# Shaping a minibinder against a bacterial Dps protein

The target was putative DNA protection during starvation (Dps) protein 2, from bacteria.

Target sequence: MKNITEKMNLILADLHILGTKAQNYHWNIKGERFFEIHAKTEGYYDHLQEVYDALAERILQLGGRPLVTLKQILEVGRISEDASTDFNAKYVVENILKDFDFLRTEFKALSQMSEGDTTTVAFADEQVAFLDKETWMLRSFLGQGL

Starting minibinder, 63 residues: GDDDDDDLTEEERELRALEDQAFKKLYEEFYRKNGKGSAKAALEFFEFMLKLRAELRKDFFEN

Backbone model:
């Protein structure tokens, strides 16, 4: 139980950091294939916010305490912040892929740790499925080049 | 590859220009119809654009 909500808080922090990265990528994307990335990163920010909210509420439902300060988030978050504002579509996609691959592994682990709690398993598996589809789409994007 | 801009032929540059013009219009239409704040719509639009770009490049190089 506490081991599961500790894992959830690690993921919660990573989701917040990645959401901030997605906003930066949305605001500052330049160059070739701009419109594809500008739209995609908006979609990612919105989705990550929905997952973040749902995860925090699930922590509470399980009797845990979600992280509530940026200091806590940065202390435990494992996804690296990105202060760069000068980048192109390839940079953005490669960095998102790296973070999505990490998150996929983390949600899979959460699913495996939550055996017997079908609600948490379903939530985590839904995120694994989302990340599988998105990483496939992003790799397809990279395969097209500019 | 990784250095596509530096290695592009005249033919590829023409294709990229046509794609950019088309995709700008599609993006403007998507935004006009849907606005901000729909993750599902934005992600579906990207999937559509990815497929369309693949089709345009196939037609361009086959003809």

The site spanned two mostly helical stretches of the target. The first, E32 to H47, offered aromatic F35 and Y44, small A39 and G43, and acidic E36, E42 and D46. The second, F130 to L146, included K133, M137, F141 and Q144.

All structures and binding outcomes here were predicted by computer, and none was measured experimentally. Each mutant was made from the current lead, the best design so far, and compared with it. The first lead, the two-helix starting design, could not be placed reliably on the target.

## 1. L50I + R53W

L50I + R53W, both in helix 2, ranked lower than the start. Neither design had a dependable binding position, so contacts could not explain the result.

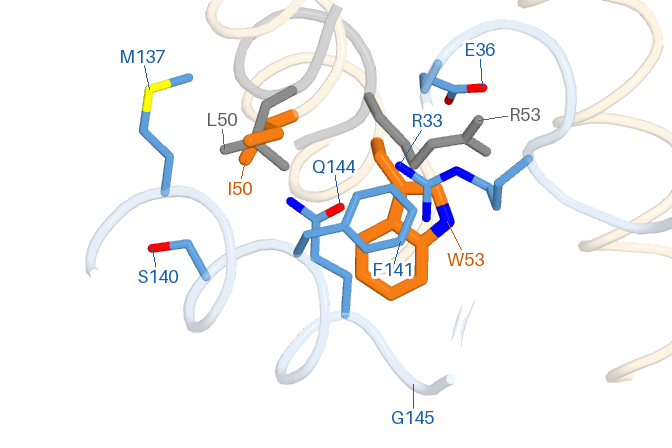
L50I + R53W, with old side chains in gray, new ones in orange, and target residues including R33, F141 and Q144 in blue. These views use one predicted model apiece and draw its polar contacts as dashes; the text counts only contacts that most of the models share.

## 2. K24Q + R53D

K24Q + R53D was predicted to bind more weakly. Each helix lost a positive charge, which may have been unhelpful for a partly acidic site, but the placement remained too uncertain to tell.

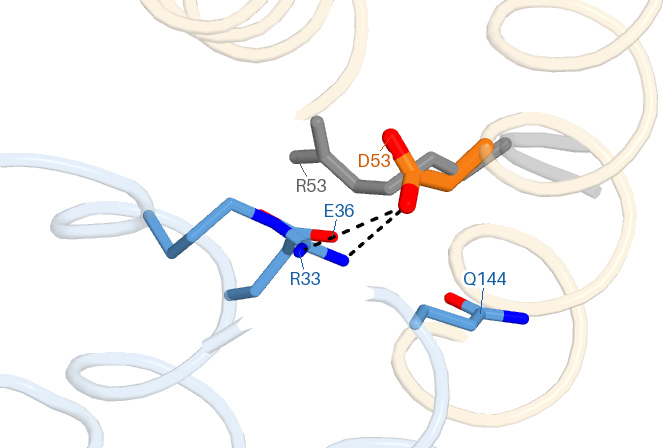
R53D with target R33, E36 and Q144.

## 3. D20F + K36R

D20F + K36R improved predicted binding and became the current lead. A well-defined interface now appeared. In helix 1, F20 lay against target E32 and F35, while R36, in the loop between the helices, formed a salt bridge with target E42.

A phenyl ring plausibly suited an aromatic and an acidic neighbour better than aspartate had. Arginine kept lysine's charge but offered a broader group for pairing with a carboxylate. Either replacement, or both, could have brought the gain.

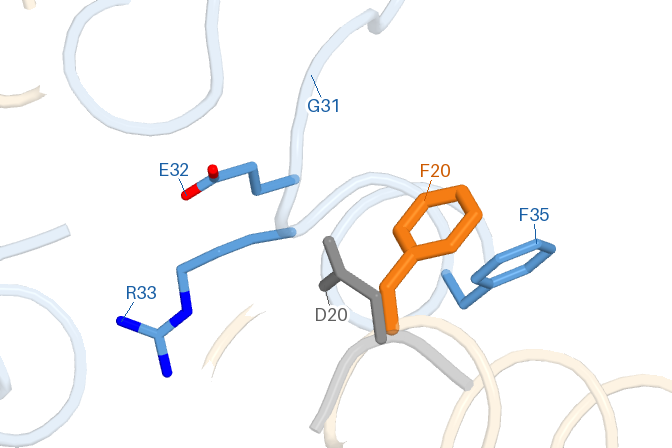
D20F with target E32, R33 and F35.

## 4. A42V + L43I + F46Y

A42V + L43I + F46Y ranked far worse, and its placement became uncertain. In the lead's helix 2, A42 had grazed target A39 and G43, L43 had rested on target K40, G43, Y44 and F130, and F46 on target E36, K40, M137 and F141. Beta-branched valine and isoleucine favor helices less, and tyrosine adds a hydroxyl that is costly to bury. Any of these might have contributed.

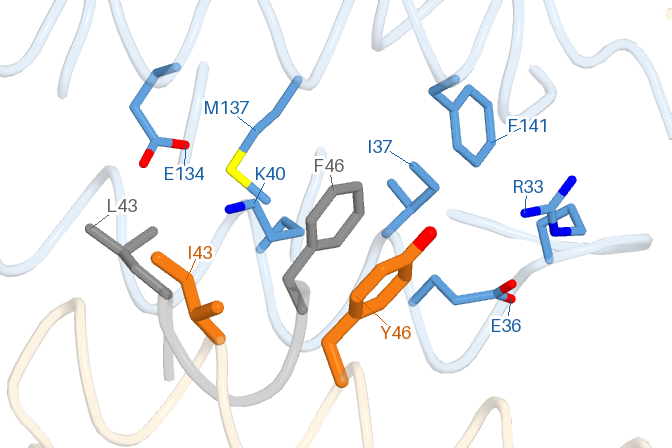
F46Y + L43I with target E36, K40, M137 and F141.

## 5. F20Y + L43Y

F20Y + L43Y was inferior by the score. The contacts of F20 with target F35 and of L43 around target Y44 gave way to an unresolved arrangement. Both replacements brought hydroxyls to packing positions, perhaps without hydrogen-bond partners.

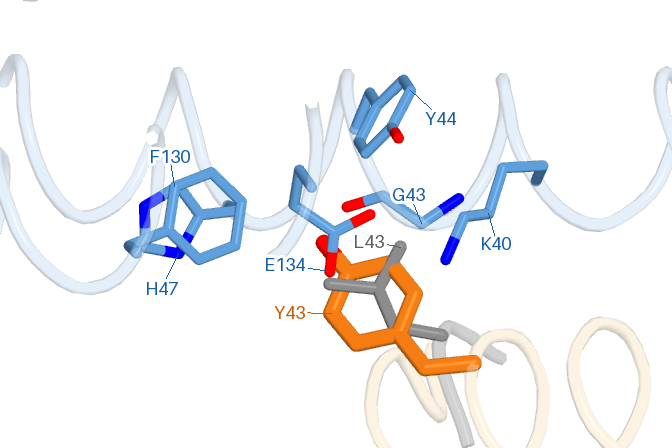
L43Y with target K40, Y44, H47 and F130.

## 6. R36F + R57V

With R36F + R57V, predicted binding was greatly reduced, and no reliable complex emerged. Phenylalanine could not keep the salt bridge from R36 to target E42. That seemed the likelier cause, since R57 in helix 2 had only brushed target Q144 and L146, but the two effects were not separated.

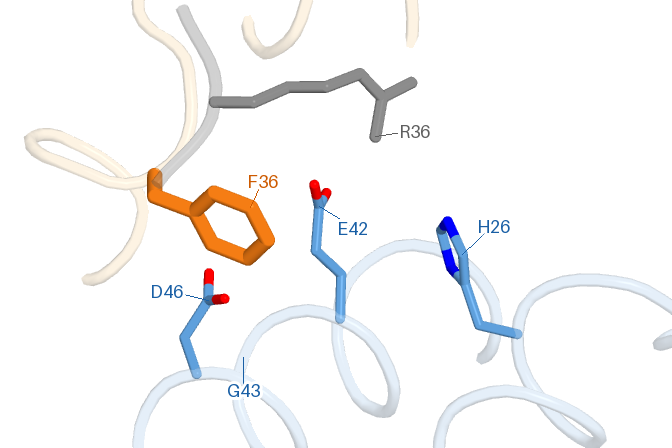
R36F, overlaid on the earlier design's pose, with target E42, G43 and D46.

## 7. F23L + R36L + F46W + L50R

F23L + R36L + F46W + L50R ranked far lower and could not be positioned with confidence. The mutant removed the F23 ring from target E36 and the R36 charge from target E42. It also enlarged F46 and put a charge in place of L50, both of which had lain on target M137 and F141. Lost pairing, crowding and a buried charge were all possible causes.

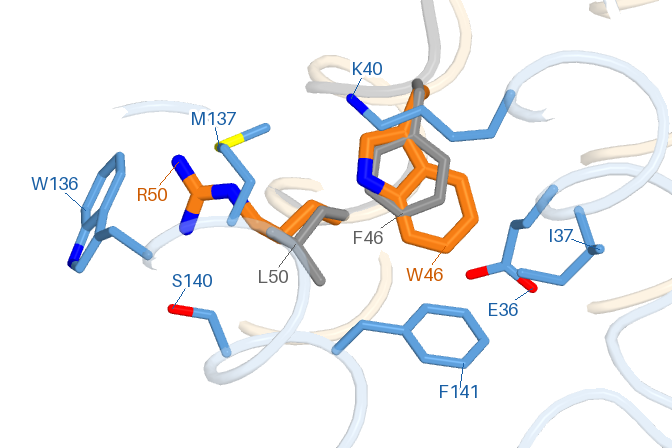
F46W + L50R, overlaid on the earlier design's pose, with target K40, M137 and F141.

## 8. F23K + E47I

F23K + E47I was predicted to bind much more weakly, with no settled interface. F23 had leaned on target E36, while E47 in helix 2 had touched target M137 and paired with target K133. Isoleucine could not supply that salt bridge, and any attraction between the new lysine and target E36 apparently did not compensate.

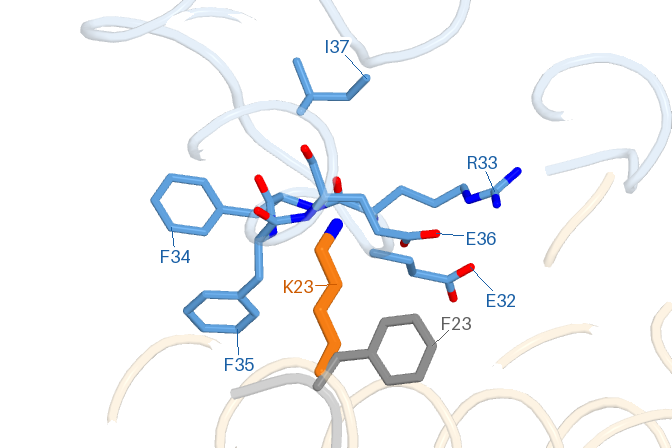
F23K, overlaid on the earlier design's pose, with target E32, F35 and E36.

## 9. G37P + A42N + L43F

G37P + A42N + L43F ranked higher and was carried forward. F43 kept leucine's partners and also reached target H47, probably helped by the room above target G43, which has no side chain. Where alanine had made only glancing contact, N42 sat against target A39 and hydrogen-bonded to target E42.

P37 made little contact but may have stiffened the loop, where R36 gained a salt bridge to target D46. The set advanced even though helix 1 lost packing on target E32 and A39.

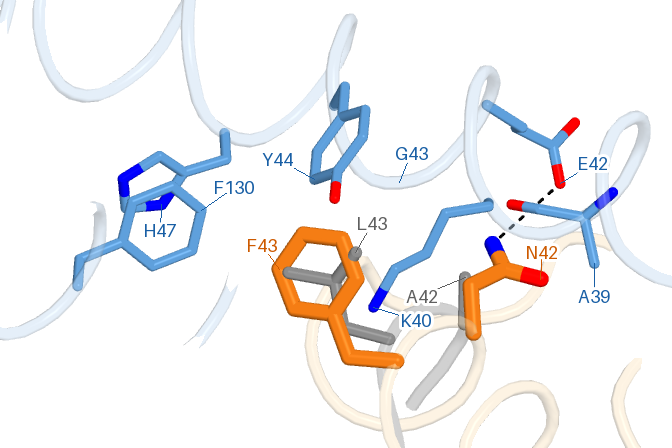
L43F + A42N with target A39, E42, Y44, H47 and F130.

## 10. R13K + Y31R

R13K + Y31R, in helix 1, was superior by the score and became the current lead. Position 31 exchanged a hydrogen bond to target E42 for a salt bridge. Position 13 had no lasting contact before or after, so the added charge at 31 was the likelier contributor. Meanwhile, binder A39 gained contact with target H47, and Y27 regained target A39 but lost a hydrogen bond to target H38.

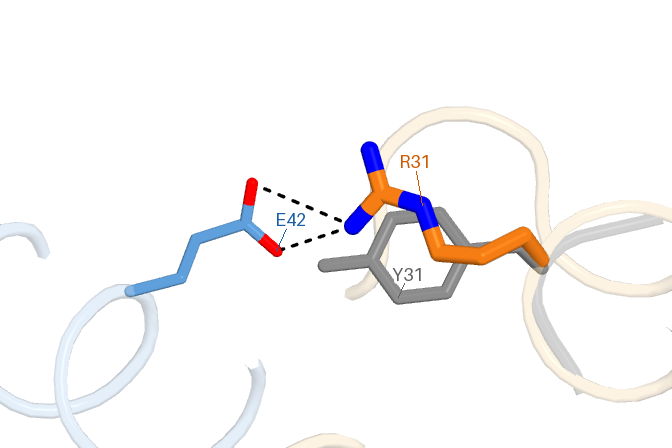
Y31R with target E42.

## 11. A39V + F43L

Predicted binding was reduced by A39V + F43L. L43 lost target H47 and picked up target E134, while V39, in helix 2, touched target D46 and H47 in place of G43 and H47. The result fitted a preference for phenylalanine at 43, alanine at 39, or both. A new salt bridge from R16 to target E32 did not make up the difference.

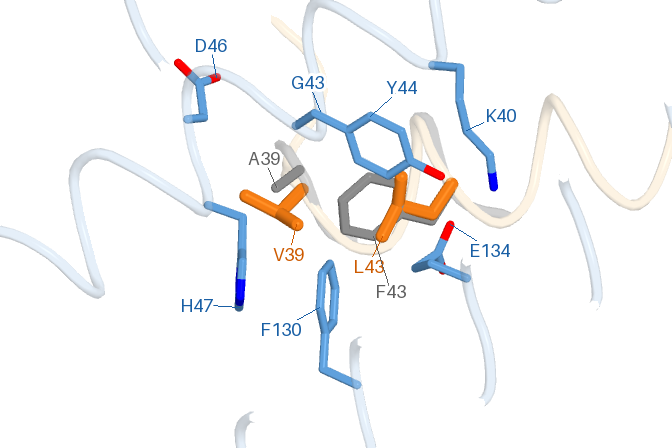
F43L + A39V with target G43, Y44, D46, H47 and E134.

## 12. D2S + A39L + M49L

D2S + A39L + M49L ranked far worse. Yet each new side chain gained contact: S2, near the N-terminus, with target K90, L39 with target D46, and L49, in helix 2, with target F35. Elsewhere, F43 lost target H47, and Y27 and F45 lost target A39. One reading was that the bulkier L39 wedged the surfaces apart.

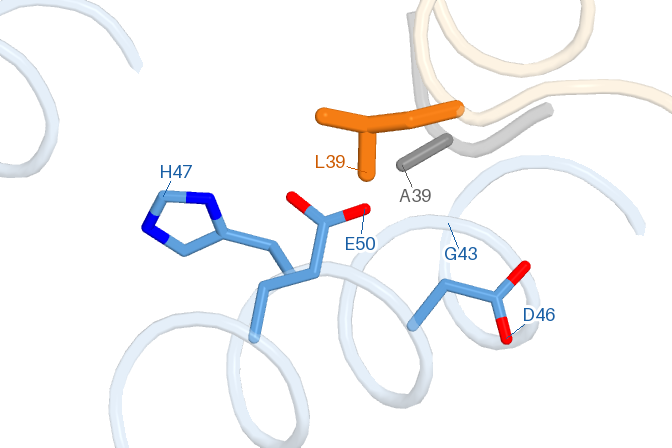
A39L with target G43, D46, H47 and E50.

## 13. F20L + Y27R

F20L + Y27R was far inferior by the score, and its binding position was uncertain. Both helix 1 rings had rested on target F35, with Y27 also covering target H38 and A39. Leucine and arginine probably could not reproduce this aromatic cluster.

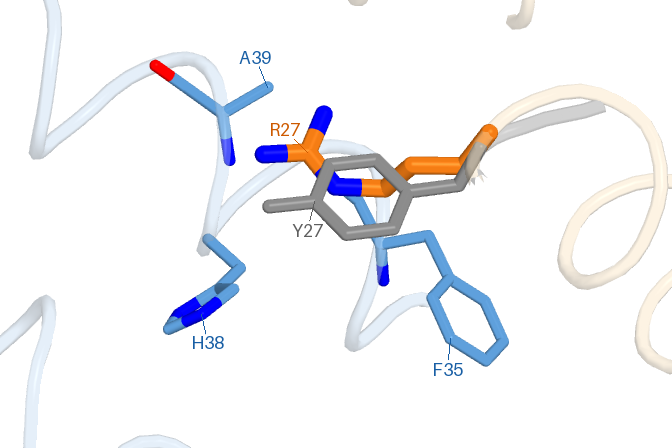
Y27R, overlaid on the earlier design's pose, with target F35, H38 and A39.

## 14. R16S + F45Y

R16S + F45Y left predicted binding essentially unchanged and was not kept. In helix 1, R16 had touched target L146 and hydrogen-bonded to its backbone, whereas serine only skimmed target E32. In helix 2, Y45 met target A39 as phenylalanine had. The link to the target's last residue therefore seemed dispensable.

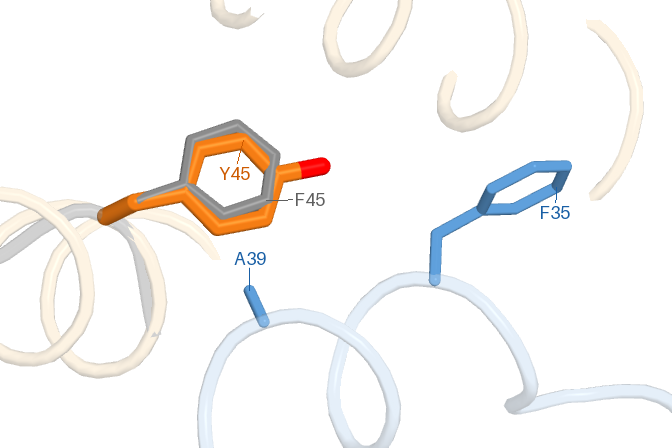
F45Y with target F35 and A39.

## 15. D5N + F23H + M49L + L50M

D5N + F23H + M49L + L50M was predicted to bind more tightly and became the current lead. F23 had by now been only loosely engaged, whereas H23, a ring with polar nitrogens, met target F35 and hydrogen-bonded to target E36. L49 added target F35 to its contact with E36. Flexible M50 kept target F141 and a hydrogen bond from its own backbone to target Q144, and added packing on target S140 and Q144. Position 5 stayed out of the interface.

R53 also gained a hydrogen bond to the backbone of target Q144, while Y27 and F45 lost target A39. Both M49L and those losses had appeared in mutant 12, making them less likely causes of that drop and pointing further toward A39L.

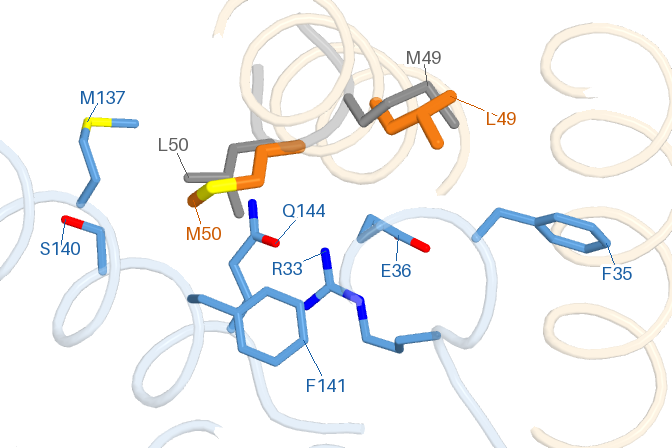
L50M + M49L with target F35, E36, S140, F141 and Q144.

## 16. R53E + E55K

R53E + E55K, in helix 2, ranked lower. Despite lying against the like-charged target R33, R53 had hydrogen-bonded to the backbone of target Q144 and G145. Glutamate could not donate those bonds and sat near the acidic target E36, which probably explained the loss. Position 55 made no stable contact either way.

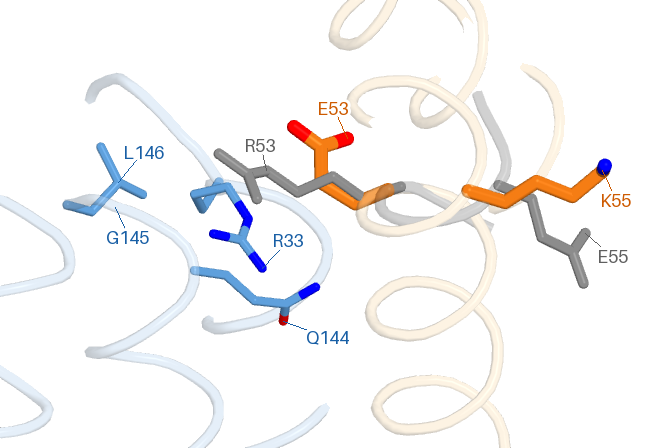
R53E + E55K with target R33, Q144, G145 and L146.

## 17. D3P + A17K

D3P + A17K ranked about level with the current lead, which was retained. Neither position, in the N-terminal tail and helix 1 respectively, engaged the target consistently before or after. H23 lost its contact with target F35 at no evident cost.

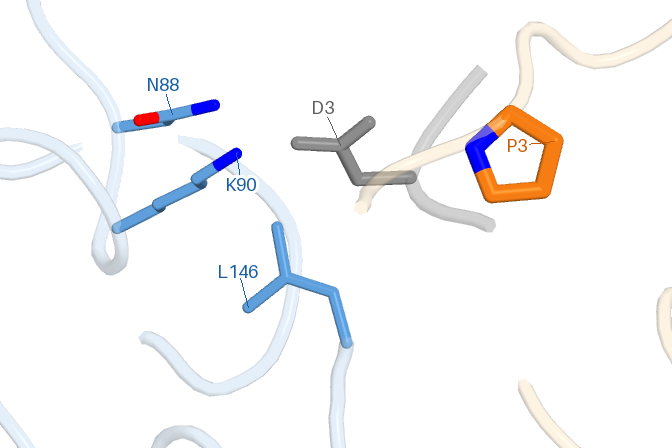
D3P with target N88, K90 and L146.

## 18. D3E + R36K

Predicted binding was about the same with D3E + R36K, and the mutant was not adopted. Position 3 remained free, and K36 kept the salt bridges to target E42 and D46 without arginine's packing. In this lead, charge seemed to matter more than shape at 36. That hinted that D20F had driven the gain in mutant 3, although the background differed.

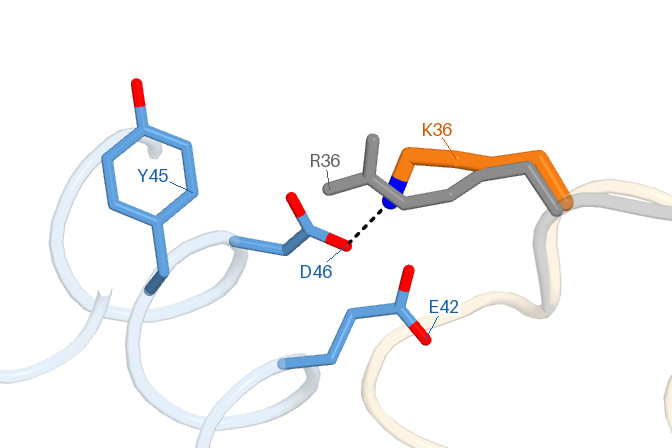
R36K with target E42, Y45 and D46.

## The final design

Mutant 15 was the best overall and ranked far higher than the start, with a confidently modelled interface. It carried D5N + R13K + D20F + F23H + Y31R + K36R + G37P + A42N + L43F + M49L + L50M.

Final sequence: GDDDNDDLTEEEKELRALEFQAHKKLYEEFRRKNGRPSAKANFEFFEFLMKLRAELRKDFFEN

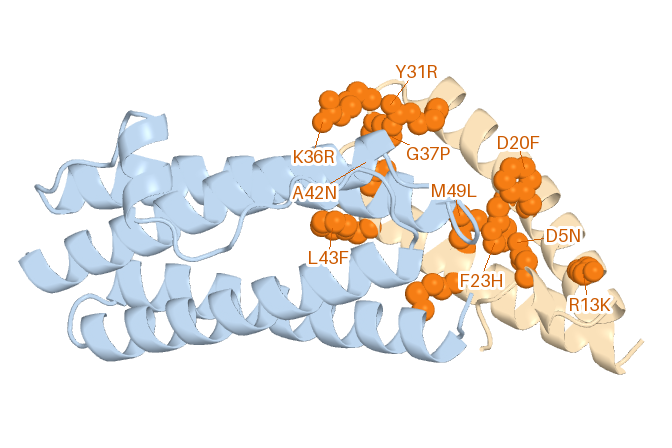
The whole final complex, with the target in pale blue, the binder in pale orange and side chains that differ from the start as orange spheres.

## What this target wants from a binder

Because replacements came in groups, preferences at single positions remained inferences. The predictions favored a hydrophobic face on helix 2: F43 against target Y44, H47 and F130, F46 against target K40 and F141, and M50 beside target F141 and Q144. They also favored rings around target F35, supplied by binder F20, H23 and Y27, with L49 alongside.

Around this core, they favored matched polar groups: R31 and N42 for target E42, arginine or lysine at 36 for target E42 and D46, E47 for target K133, and R53 as a donor to the backbone of target Q144 and G145.

The predictions argued against enlarging binder A39, putting hydrophobic residues at 36 or 47, making 53 acidic, or stripping the rings from 20 and 27. Mutants with tyrosine at 20, 43 or 46, or with tryptophan at 46 and arginine at 50, also ranked lower.